Engineer: A lone tryptophan sits in the site on our target, a DUF6968 domain-containing protein from Xanthomonadaceae.

The target sequence is MTERIAERSLQYAVRGGGQRKDLVIRIFSPFIVPVGSVNFEVDGVVAGCRWELEGLPEKVSDTTYGADSVQALQLAANIDGVLAALRDKYDFYFRSGEPYFED

The starting nanobody, numbered sequentially, is QVQLQESGGGLEQAGDSLRLSCAASGLTSSNFTMGWFRQAPGKEREFVAYIRWYDDFKYYTNSVKGRFTISRDNAKNTVYLQMNSLKPEDTAVYYCARSDVLNSLTLEALYSYWGQGTQVTVSS

Predicted starting complex, target first:
């Protein structure tokens, strides 16, 4: 039902000088949440938007929820925020080799 | 600097209620998510509930839905976990955590700030 709608290819290394490895970020099409199918408190319609990071040694994927499909997509697409939160474990790079974040 | 301090843990009997509190300091932004996680002996830490601060969106792991309620007090910068109908399976150390990303919902890896934890023990 959900399909991939966006993708970004990067590289990462385990912090402390590890080898660089491929990382792929994917965002999937937003969907309307069926009543009773989710674990949240709402009085109305909610939308979800799934995203994932593939290539890390741990699974990093989740569904982001919003009041409608636009908000769910907008929030899920904050991949820079997700990567920034993981910087205590990993360093991220563009495929060109340049650091993804400027310090 | 963000600092988180849990309180309210203790020993309860099955069917009882308990309220955990997490006082947050060092922050003025509303662009964050607060979460509760728990770790039972010999198990991995697991997600319990989160609240997205700017819009009050709340989400619960399946095993606590209907029994636990996450809430907040903006004036006190405090998040609560009201735990009703406690079961022995709820026995764990409960951790308060904060993530600065709004799309980090259930993944502990995306939570950057952690409290020290408070023990909850439920006897049958």

Analyst: That is the target's Trp51, on a strand. The site also includes the strand around Asp62 and Tyr65, the Phe40 loop, and helical residues such as Val82 and Leu86. All structures and binding effects here are computed, not measured.

Engineer: I'll change only the nanobody, comparing each mutant with the parent, the best design so far. In CDR3, Leu105's backbone hydrogen-bonds to target Asp62. Does Leu105→Tyr improve binding?

Analyst: No, it's predicted to be roughly neutral, so the parent stays. Tyrosine keeps that bond, which needs no particular side chain, and rests against target Thr64.

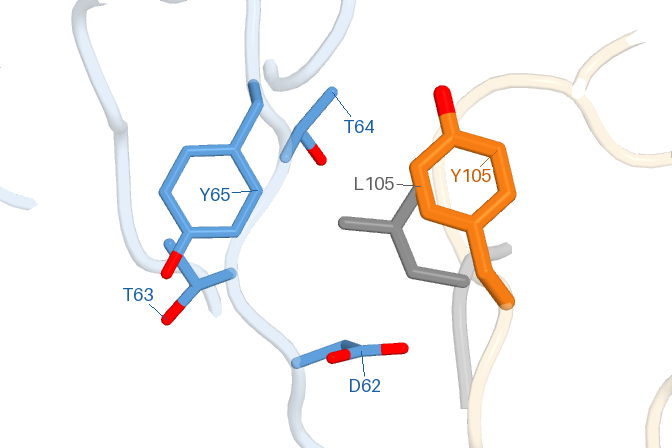
Leu105→Tyr near target Asp62 and Thr64, with the old side chain gray, the new one orange and target residues blue. Throughout, dashed lines are the polar contacts of just the one model drawn; the text goes by what most predictions agree on, which may be fewer bonds.

Engineer: Arg52 in CDR2 hydrogen-bonds to target Tyr65's backbone. With Arg52→Leu, is binding tightened or loosened?

Analyst: Greatly loosened, by the look of the prediction. No reliable binding arrangement emerges, perhaps because leucine's side chain cannot donate that bond.

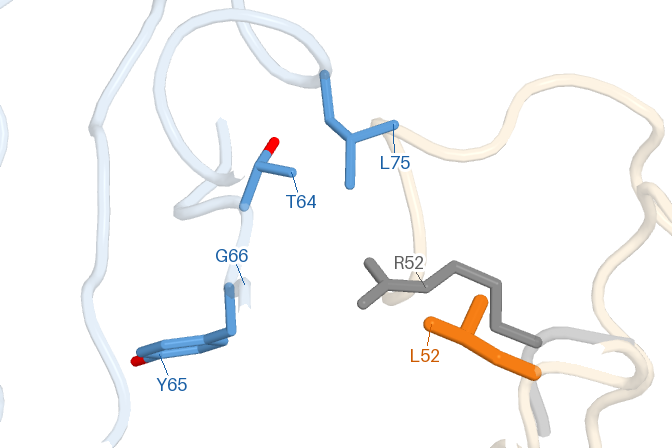
Arg52→Leu near target Tyr65.

Engineer: Asn103 in CDR3 bonds to the backbone of target Leu75, Ala76 and Asn78, and through its own backbone to Trp51 and Thr64. Ser112 has no steady contact. Is Asn103→Asp with Ser112→Leu tolerated without loss of affinity?

Analyst: No, predicted affinity is lost. Asp103 still touches Thr64 and Leu75 but loses the hydrogen bonds, while Leu112 reaches target Ala85. Aspartate lacks the amide's donor group, a plausible cause, though neither change is isolated.

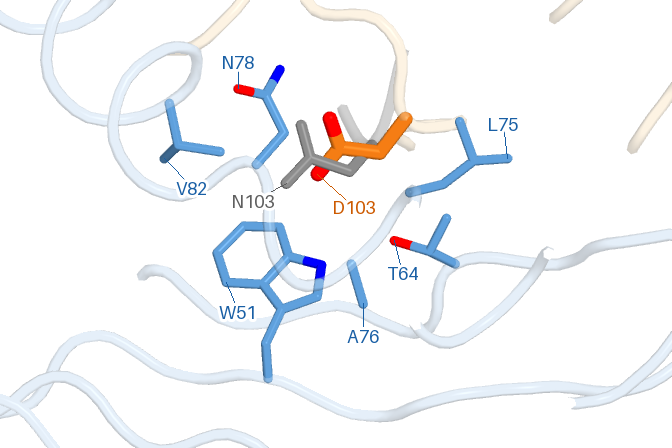
Asn103→Asp near target Thr64, Leu75 and Asn78.

Engineer: Leu105 and Thr106 both bond to target Asp62 through their backbones, and Thr106 also through its hydroxyl. Is Leu105→Pro with Thr106→Pro favourable?

Analyst: No, it's predicted to be unfavourable. Both prolines touch Asp62, but those bonds vanish. Proline has no backbone NH to offer a carboxylate, which probably explains it.

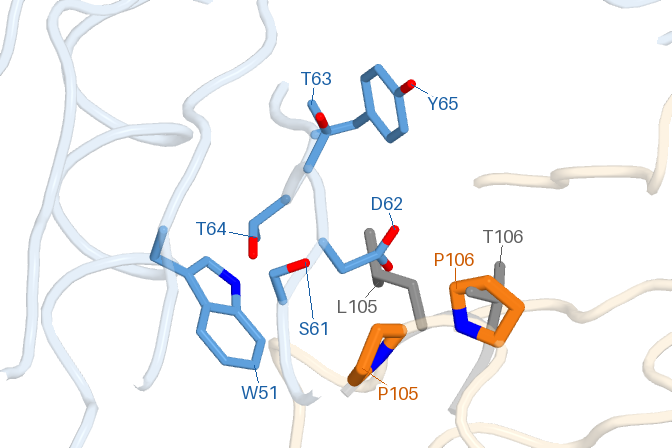
Leu105→Pro and Thr106→Pro near target Trp51 and Asp62.

Engineer: Val101 in CDR3 lies against target Gly81 and Val82. Does Val101→Leu improve binding?

Analyst: Yes, in the prediction, and this becomes the parent. Leucine keeps the same partners, and binder Ser104 now meets Trp51. The longer side chain may better cover the helix surface that glycine leaves open.

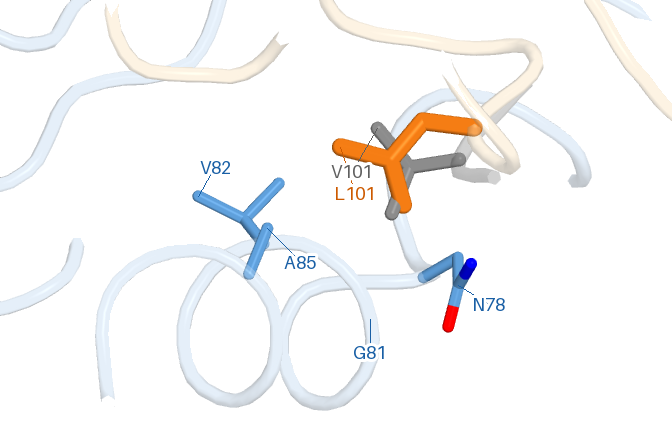
Val101→Leu near target Gly81 and Val82.

Engineer: Tyr50 in CDR2 grazes target Tyr65, and Leu110 in CDR3 sits against Val82 and Leu86. With Tyr50→Leu and Leu110→Trp, is binding tightened or loosened?

Analyst: Modelled binding is sharply loosened, with no dependable placement on the target. Tryptophan may be too bulky there, or Tyr50 may support the nanobody's loops. The pair can't be separated.

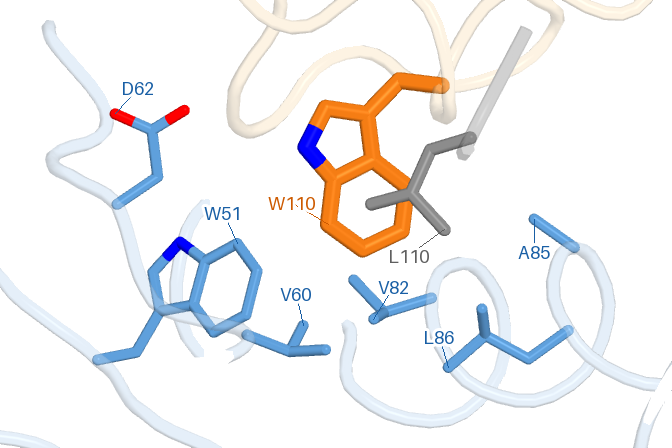
Leu110→Trp near target Trp51, Val82 and Leu86.

Engineer: Phe57 in CDR2 nestles against target Phe40, Val42 and Tyr65, while Ser104 touches Trp51. Is Phe57→Ile with Ser104→Ile tolerated?

Analyst: No, much of the predicted affinity is lost. Ile57 misses Phe40. Ile104 adds target Val82, which binder Leu101 loses. Weaker aromatic packing or crowding in CDR3 could be responsible.

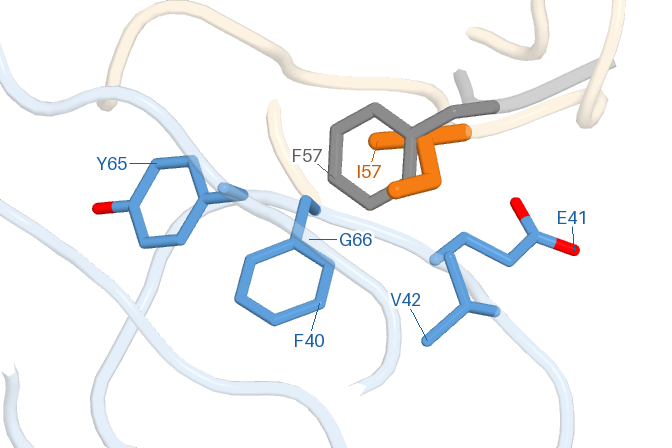
Phe57→Ile near target Phe40, Val42 and Tyr65.

Engineer: Asn103 still bonds to target Trp51, Thr64, Leu75 and Asn78. Is Asn103→Phe favourable?

Analyst: No, it's computed to be strongly unfavourable. The ring touches all of those and Val82, but forms no hydrogen bonds. As with aspartate, losing the amide seems costly, and hydrophobic bulk doesn't compensate.

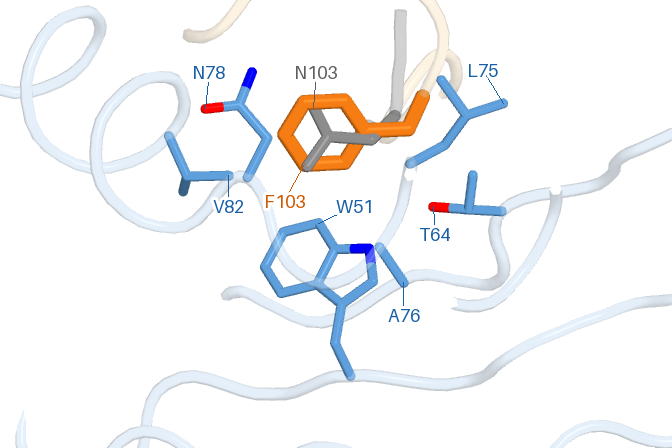
Asn103→Phe near target Trp51, Leu75 and Asn78.

Engineer: Tyr59 in CDR2 contacts target Asn39, Phe40 and Tyr65. Does Tyr59→Arg improve binding?

Analyst: No, it's roughly neutral in the model, and isn't kept. Arginine gains a salt bridge to Asp62 and a bond to Thr63's backbone but leaves Asn39. The cost of desolvating its charge may offset the gains.

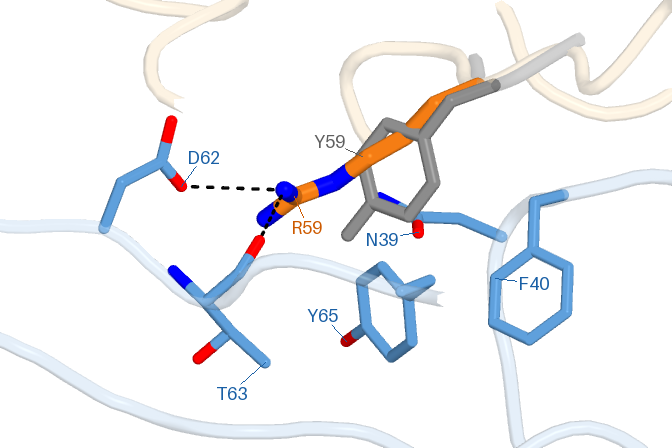
Tyr59→Arg near target Phe40, Asp62 and Thr63.

Engineer: Back to Phe57, against target Phe40, Val42 and Tyr65. With Phe57→Glu, is binding tightened or loosened?

Analyst: Loosened a great deal, the prediction says. Glutamate only brushes those residues. A charge probably suits this hydrophobic patch poorly, and both replacements here are consistent with a need for the ring.

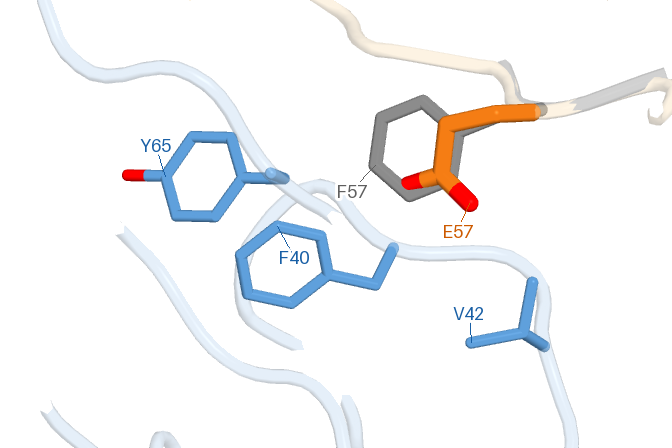
Phe57→Glu near target Phe40, Val42 and Tyr65.

Engineer: Lys58 in CDR2 forms a salt bridge with target Glu41, and Leu110 touches Val82 and Leu86. Is Lys58→Asn with Leu110→Val tolerated?

Analyst: No, expected affinity drops. Asn58 merely skims Phe40, and Val110 scarcely reaches Ala85. Valine may be too short for the helix patch, but either change could be responsible.

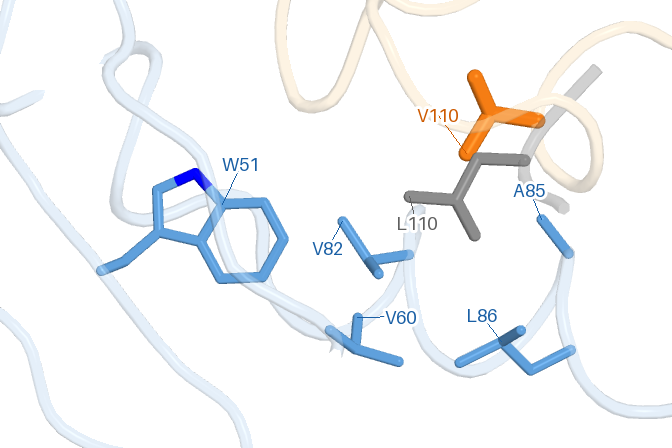
Leu110→Val near target Val82, Ala85 and Leu86.

Engineer: Is Arg52→Ile favourable, given arginine's bond to target Tyr65's backbone?

Analyst: No, unfavourable by prediction. Isoleucine makes no lasting target contact. Like leucine, it has no side-chain donor, which suggests the bond matters.

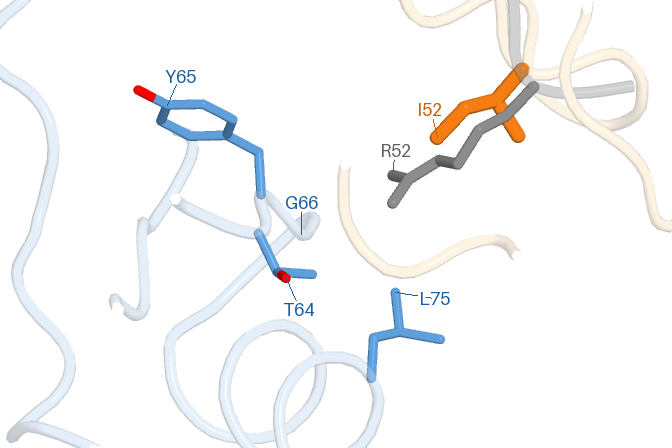
Arg52→Ile near target Tyr65.

Engineer: Asp56 in CDR2 has no steady contact, and Ala109 in CDR3 just grazes target Glu58, Ala85, Leu86 and Lys89. Does Asp56→Gly with Ala109→Ile improve binding?

Analyst: Yes, predicted binding improves, and both enter the parent. Ile109 settles against Glu58, Leu86 and Lys89, while Gly56 stays clear of the target. Filling that gap is a plausible reason, but glycine may contribute too.

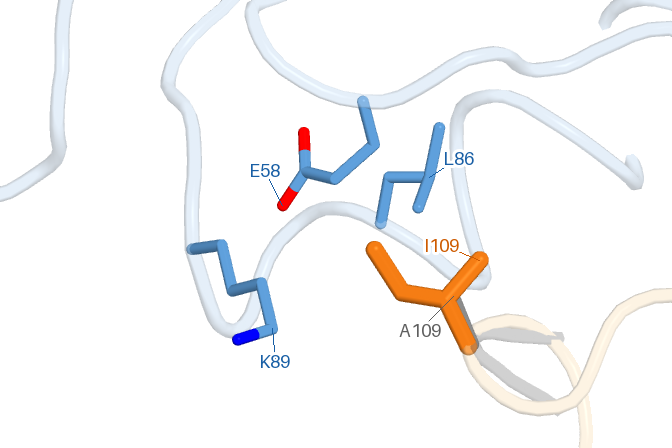
Ala109→Ile near target Glu58, Leu86 and Lys89.

Engineer: Thr33 in CDR1 also lacks a steady contact. With Thr33→Gly, is binding tightened or loosened?

Analyst: Tightened, by the look of the model, so it's carried forward. Glycine makes no steady contact either, so any effect is presumably indirect. CDR3 may reseat, since Ser104 now bonds to target Asp62 and Leu105 meets Tyr65, though other contacts fade.

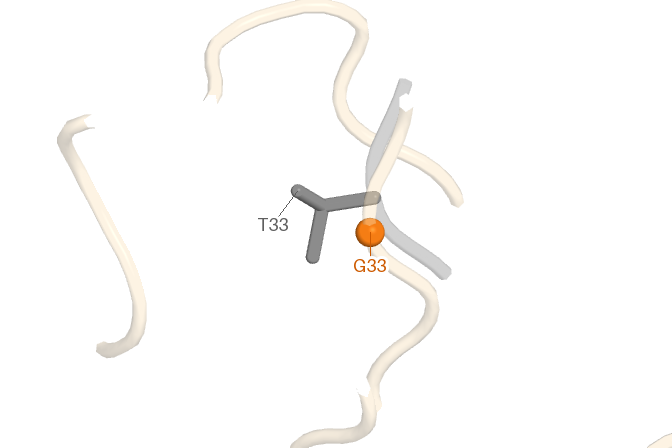
Thr33→Gly, with no target residue close enough to draw.

Engineer: Lys58 still pairs with target Glu41. Is Lys58→Thr tolerated?

Analyst: Yes, with predicted affinity about unchanged, so the parent stays. Threonine bonds to Glu41's backbone instead, while binder Tyr59 and Tyr60 lose some hold on Asn39. The salt bridge appears replaceable.

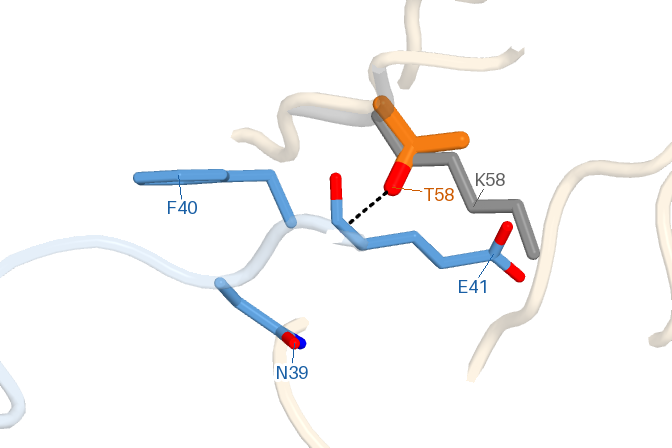
Lys58→Thr near target Glu41.

Engineer: Leu107 in CDR3 lies along target Val60, Ser61 and Asp62. Is Leu107→Val favourable together with Lys58→Thr, which gives up the Glu41 salt bridge?

Analyst: Yes, predicted to be favourable, and both are kept. Thr58 again bonds to Glu41's backbone. Val107 retains Val60 and Asp62, and binder Leu105 now rests against Asp62. Since Thr58 alone is neutral, valine likely supplies the gain, perhaps by letting the loop sit closer.

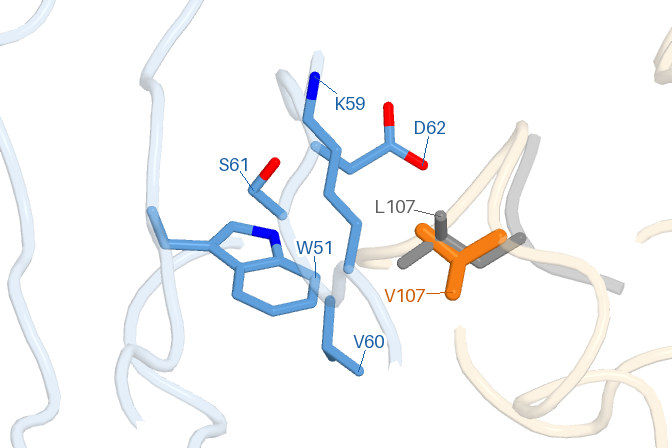
Leu107→Val near target Val60 and Asp62.

Engineer: Which design is best overall?

Analyst: That last mutant, carrying Thr33→Gly, Asp56→Gly, Lys58→Thr, Val101→Leu, Leu107→Val and Ala109→Ile. It is predicted to bind far better than the start, with a confidently modelled interface.

Its sequence is QVQLQESGGGLEQAGDSLRLSCAASGLTSSNFGMGWFRQAPGKEREFVAYIRWYDGFTYYTNSVKGRFTISRDNAKNTVYLQMNSLKPEDTAVYYCARSDLLNSLTVEILYSYWGQGTQVTVSS

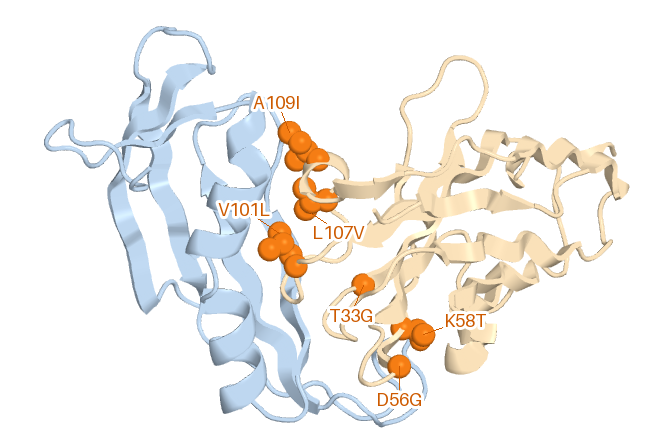
The final complex, with the target pale blue, the binder pale orange and side chains that differ from the start as orange spheres.

Engineer: So what does this target want from a binder?

Analyst: The predictions favor hydrogen bonds in the middle of the site: binder Arg52 to target Tyr65's backbone, Asn103's amide to the backbone of Leu75 and Asn78, and backbone NH groups at 105 and 106 for Asp62.

Around them, they favor well-fitted hydrophobic side chains: binder Phe57 against target Phe40 and Tyr65, Leu101 over Gly81 and Val82, Val107 beside Val60, and probably Ile109 and Leu110 against Leu86. Glycine at 33 seems to help indirectly, while 58, 59 and 105 accept some variety.

They argue against aliphatic replacements for Arg52, losing Asn103's amide, a negative charge at 57 and paired prolines at 105 and 106. Resizing Leu110 also looks risky, though it appears only alongside other changes.